Researcher: The target is a peptidase of family M41 from Actinokineospora, possibly just one domain: MRTRHRHLTADWFGEGHDLDPDRLNVAFHEIGHLTVWETLPGARVLAVKVTGKGNGTEGLVHMRWPKNAPEIDRGYLVGRLAGSEADRLRCDQTGDRPDTAGWGHDMADFRRVRRQHEPSRQWTEAELRAEARRLLLAQLPRAQRRALQLARYGHLHT

The starting design is a 91-residue minibinder: MKAKEIIEKLEKAPEKLVVASSSKNGKLSAESLALMDQDLFIEILKKGKFKGLEIEADENMPPDEIKIKVVEKLEETGQIEELRKLYKEIL

Where does it sit?

Modeller: A binder strand pairs with the target's strand from Gly59 to Trp65, with neighbouring loops and helices reaching toward charged patches. All structures and effects on binding here are a model's predictions, presumably reasonable but not measured.

Researcher: What does Pro14Phe/Ala20Ser/Lys24Ala/Leu40Ile do to the binder?

Modeller: It is predicted to bind far worse, so the starting design stays. No reliable pose emerges. Originally, Ala20 rests against target His33 and Trp37, and Lys24 forms salt bridges with target Asp22 and Asp99. Disturbing either could matter, but these mutations cannot be separated.

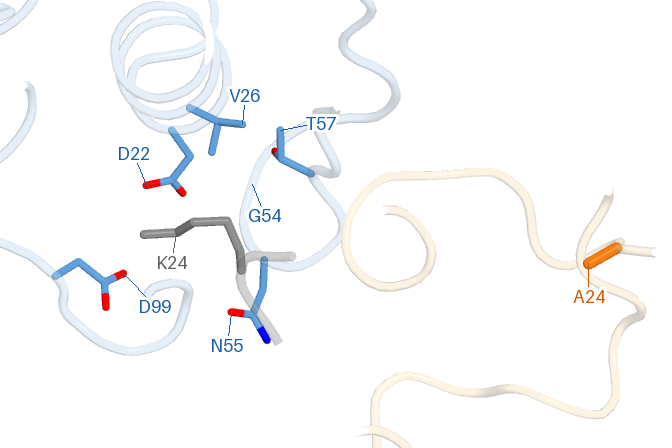
Lys24Ala, overlaid on the earlier pose near target Asp22, Val26 and Asp99, with the old side chain gray, the new orange and target residues blue. The close-ups each come from a single predicted structure, whose polar contacts are dashed; the text goes by what most predictions agree on, which may be fewer bonds.

Researcher: And Leu35Arg?

Modeller: This is a better predicted binder and becomes the best design so far. The loop arginine keeps leucine's contact with target His62 but lies near the like-charged target Lys49, so the contacts don't explain the gain.

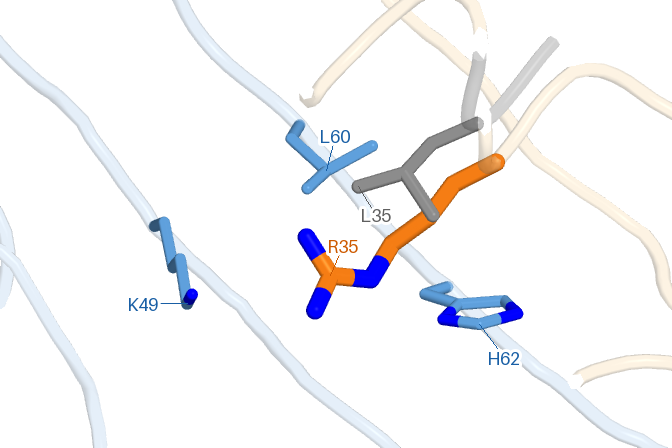
Leu35Arg beside target Lys49, Leu60 and His62.

Researcher: What about adding Ala13Asp/Leu17Asn/Val18Ile/Val19Phe?

Modeller: The design is far more likely to bind, by the model, and all four carry forward. In the loop, Asp13 adds a salt bridge to target Arg64. Along the strand, Asn17 trades packing on that arginine for a hydrogen bond to target His62. Ile18 keeps valine's contacts with target Trp37, Trp65 and Tyr76 and adds packing against Met63, while Phe19 shifts from target His62 to Leu60. Better charge pairing and fuller packing may both contribute.

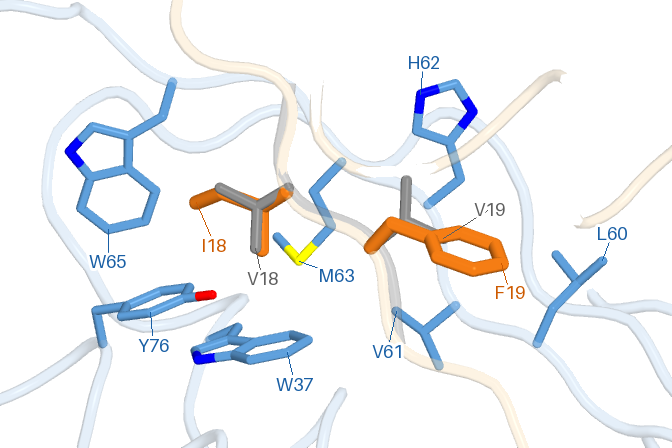
Val18Ile and Val19Phe among target Trp37, Leu60, His62, Met63, Trp65 and Tyr76.

Researcher: How does Lys67Met/Lys85Glu fare?

Modeller: It is predicted to bind better, making it the best design so far. Neither of these binder helix positions holds a lasting target contact, before or after. Elsewhere, binder Glu15 gains contact with target Pro66, while Ile18 loses its packing against target Met63. Any benefit is presumably indirect, perhaps from making the binder more negative opposite an arginine-rich site.

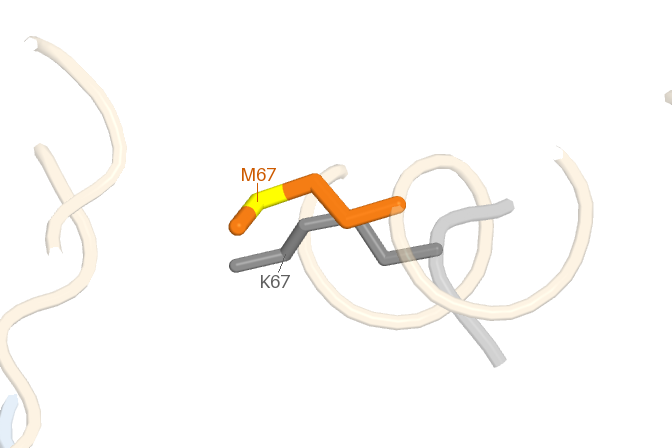
Lys67Met on the binder, with no target residue close enough to draw.

Researcher: What happens with Asp13Trp/Leu40Val?

Modeller: That gives a much poorer predicted binder, and it is dropped. Trp13 keeps the backbone hydrogen bond to target Lys67 but cannot form the salt bridge to Arg64. Val40, in a helix, touches target Arg112 as leucine does, so the missing charge is the likelier cause.

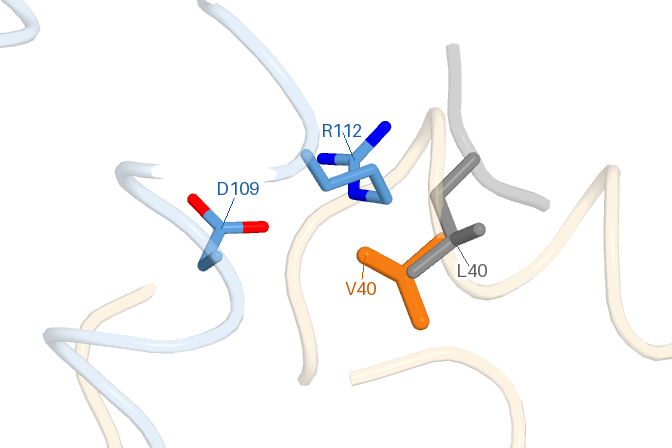
Leu40Val near target Asp109 and Arg112.

Researcher: And Asp13Gln/Ala20Val/Arg35Met/Asp37Val?

Modeller: By the model, it is far less likely to bind, so it is set aside. Gln13 loses the bridge to target Arg64, Met35 leaves target Leu60, and Val37 gives up salt bridges to target Arg80 and Arg112. Val20 adds packing against target Val61 and Arg80. The lost charge pairs may dominate, though no mutation is isolated.

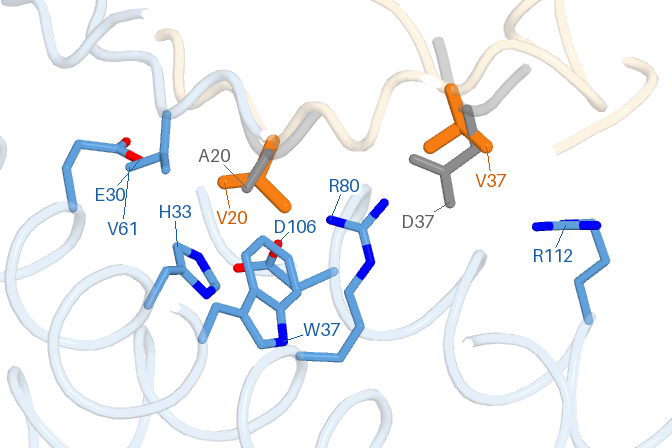
Ala20Val and Asp37Val near target His33, Trp37, Val61, Arg80 and Arg112.

Researcher: What does Asp13Gly do alone?

Modeller: Predicted binding is far worse, and Asp13 stays. Glycine retains the backbone bond to target Lys67, but both this position and binder Glu15 lose their bridges to target Arg64. Binder Asp64 picks one up, apparently without compensating. Glycine may also loosen the loop.

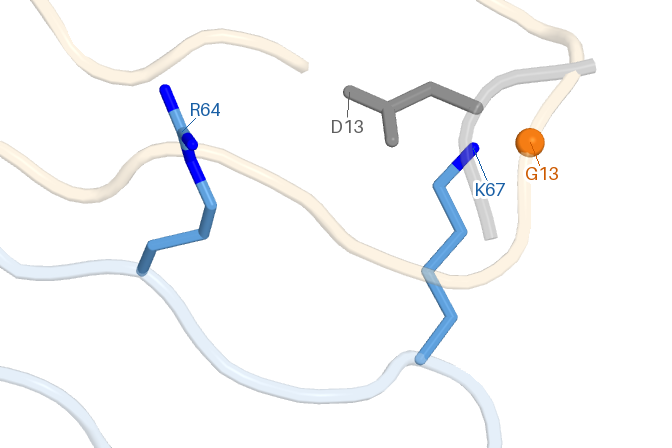
Asp13Gly beside target Arg64 and Lys67.

Researcher: How about Ile18Met/Leu28Phe?

Modeller: This pair makes a far poorer predicted binder and is not kept. Met18 preserves the strand pairing and touches target Met63, but loses Trp37. Phe28 meets target His105 just as leucine does. A branched side chain may fit better at 18, although the loop mutation could also be responsible.

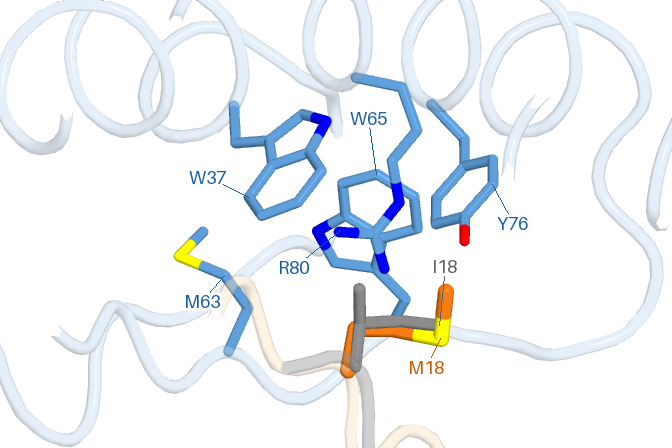
Ile18Met among target Trp37, Met63, Trp65 and Tyr76.

Researcher: And Gln38Arg?

Modeller: The model makes it much less likely to bind, so glutamine remains. This helix position only grazes target Arg64 beforehand. Arginine brings a positive charge close to it, and repulsion probably disturbs a residue that binder Asp13 and Glu15 both engage.

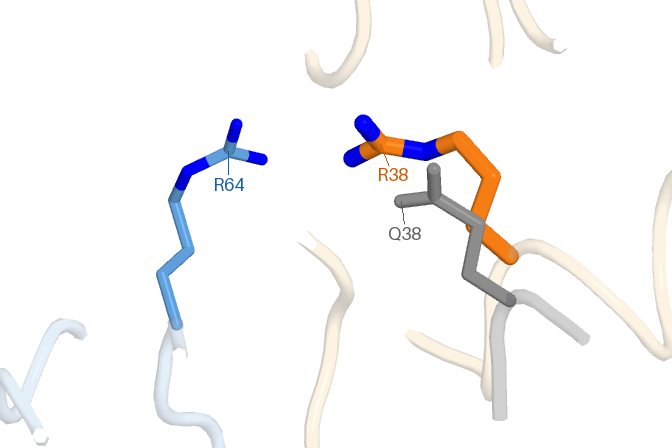
Gln38Arg beside target Arg64.

Researcher: What comes of Asp37His?

Modeller: It is predicted to bind far worse and is discarded. The loop aspartate hydrogen-bonds to target Tyr76 and bridges Arg80 and Arg112, despite the nearby target Asp109. Histidine merely rests against Tyr76, and binder Asp39 loses its own bridge to Arg112. This arginine pair seems to need a negative partner.

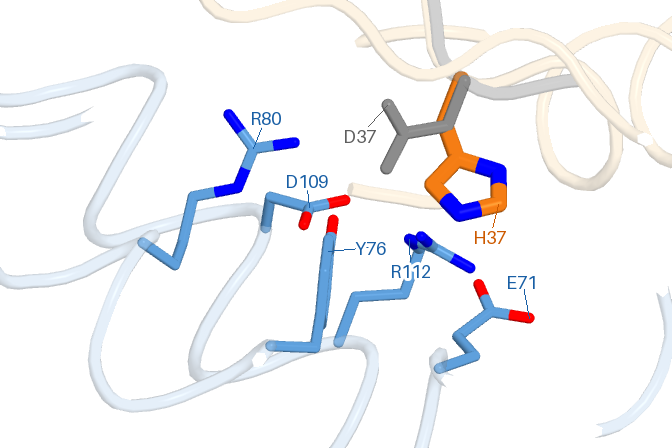
Asp37His near target Tyr76, Arg80, Asp109 and Arg112.

Researcher: What about Glu11Tyr/Asp13Asn/Ile18Leu/Ser22Pro?

Modeller: It is far less likely to bind, by the model, and none of it is retained. Tyr11 and Asn13 lose their backbone bonds to target Lys67, the bridge from 13 to target Arg64 goes, and Leu18 withdraws from the aromatic cluster. Pro22 touches target Gly102 and His105 but loses serine's bonds to Glu30 and Gly59. Proline has no backbone NH to donate, which may help unzip the strand.

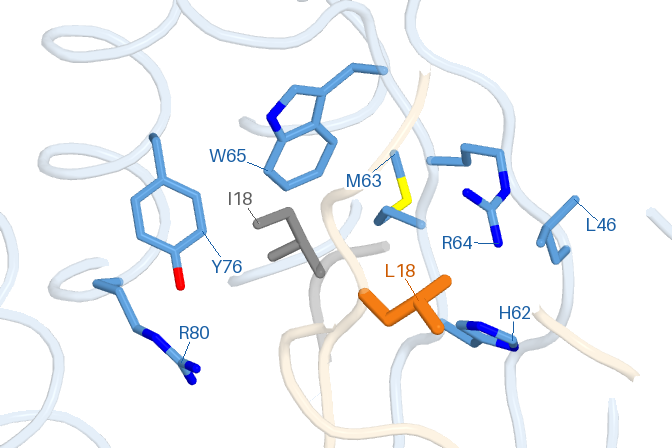
Ile18Leu near target His62, Met63, Trp65 and Tyr76.

Researcher: And Glu15Trp/Tyr87Thr?

Modeller: The result is a much poorer predicted binder, so nothing carries forward. Trp15 still lies against target Arg64, Trp65 and Pro66, but lacks glutamate's bridges to Arg44 and Arg64. Thr87, in a helix, loses tyrosine's hydrogen bond to target His105. Either loss could matter.

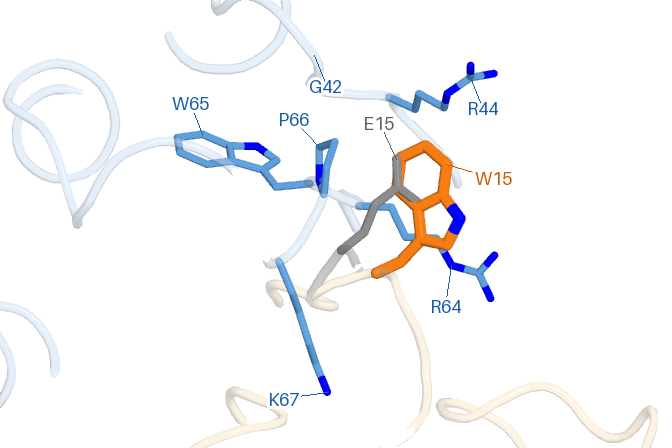
Glu15Trp near target Arg44, Arg64, Trp65 and Pro66.

Researcher: How does Ala20Phe/Lys24Gly do?

Modeller: Binding is predicted to be far worse, and the pair is dropped. Phe20 keeps alanine's contacts and reaches target Arg80. Gly24 holds only the backbone bond to target Thr57, losing lysine's packing and its bridges to Asp22 and Asp99. That loss is a plausible cause, though crowding at 20 is possible too.

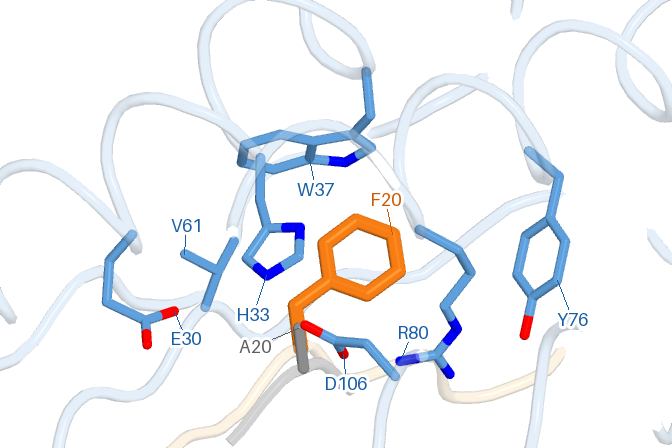
Ala20Phe near target His33, Trp37, Val61 and Arg80.

Researcher: What about Asp13Gln by itself?

Modeller: This is a far poorer predicted binder, so the best design so far stands. Glutamine keeps the backbone bond to target Lys67 but loses the bridge to Arg64. Since it should not loosen the loop as glycine might, the two steps together point to the negative charge.

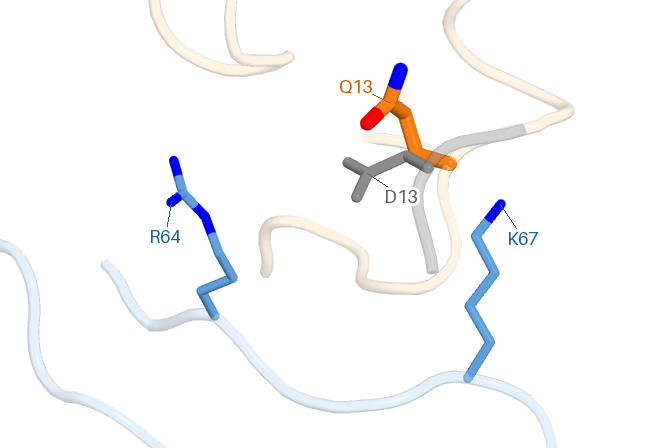
Asp13Gln beside target Arg64 and Lys67.

Researcher: And Lys24Tyr/Asp39Ala?

Modeller: By the model, it is much less likely to bind, and it is not adopted. Tyr24 touches target Val26, Asn55 and Asp99 but forfeits lysine's bridges and the backbone bond to Thr57. Ala39, in a helix, loses its bridge to target Arg112, though binder Glu43 gains one. Packing seems a poor substitute for these charge pairs.

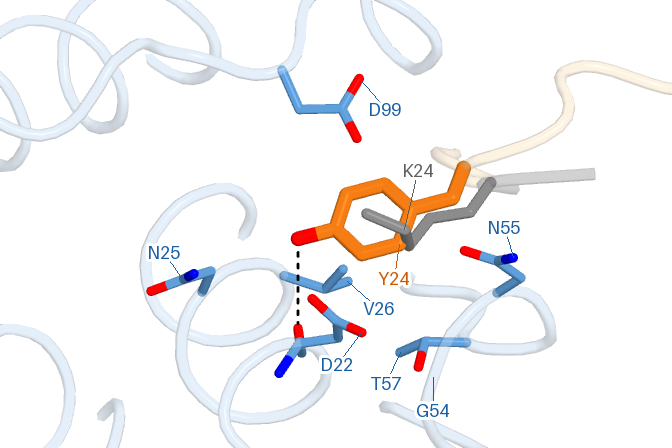
Lys24Tyr near target Asp22, Val26, Asn55, Thr57 and Asp99.

Researcher: What does Glu11Asp/Leu40Phe do?

Modeller: It is predicted to bind much worse and is left behind. Asp11 keeps the backbone bond to target Lys67, and Phe40 still touches target Arg112. Binder Asp39 loses its bridge to that arginine, perhaps displaced by the ring, but the contacts hardly explain so large a drop.

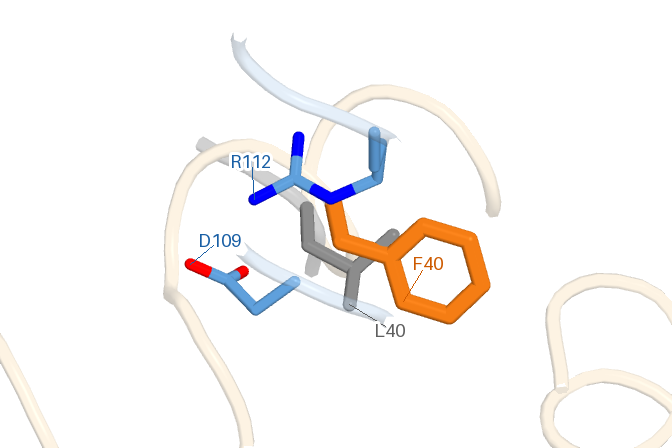
Leu40Phe near target Asp109 and Arg112.

Researcher: Which design is best overall?

Modeller: The one carrying Ala13Asp/Leu17Asn/Val18Ile/Val19Phe/Leu35Arg/Lys67Met/Lys85Glu. It has a confidently modelled interface and is predicted to bind far better than the start: MKAKEIIEKLEKDPEKNIFASSSKNGKLSAESLARMDQDLFIEILKKGKFKGLEIEADENMPPDEIMIKVVEKLEETGQIEELRELYKEIL

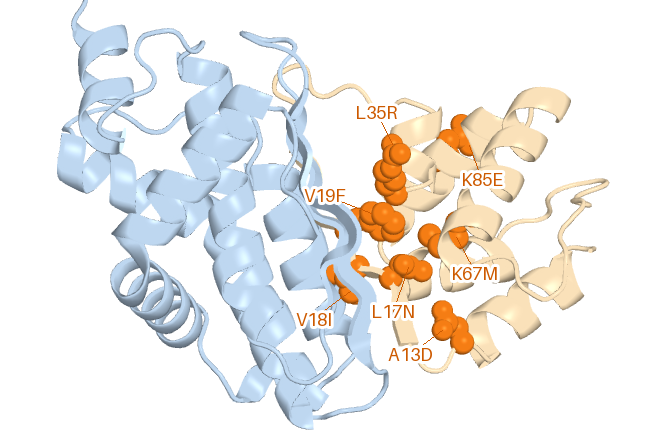
The final complex, with the target pale blue, the binder pale orange and side chains that differ from the start as orange spheres.

Researcher: So what does this target want from a binder?

Modeller: The predictions favor a strand paired along target Gly59 to Trp65, held by complementary charges. The clearest needs are aspartate at binder 13, facing target Arg64, and at 37, facing target Arg80 and Arg112. Binder Glu15 and Asp39 serve the same arginine-rich surface, and Lys24 meets target Asp22 and Asp99, though these three are only changed alongside other mutations.

With the same caveat, the favored strand has polar Asn17 by target His62, branched Ile18 in the aromatic cluster, Phe19 over target Leu60, small Ala20 against target His33 and Trp37, and Ser22 bonding to target Glu30. Arginine is preferred to leucine at binder 35, for unclear reasons.

The predictions argue against neutralizing the paired charges or putting a positive charge at binder 38, beside target Arg64. Less firmly, they disfavor proline within the strand and exchanging a salt bridge for aromatic bulk.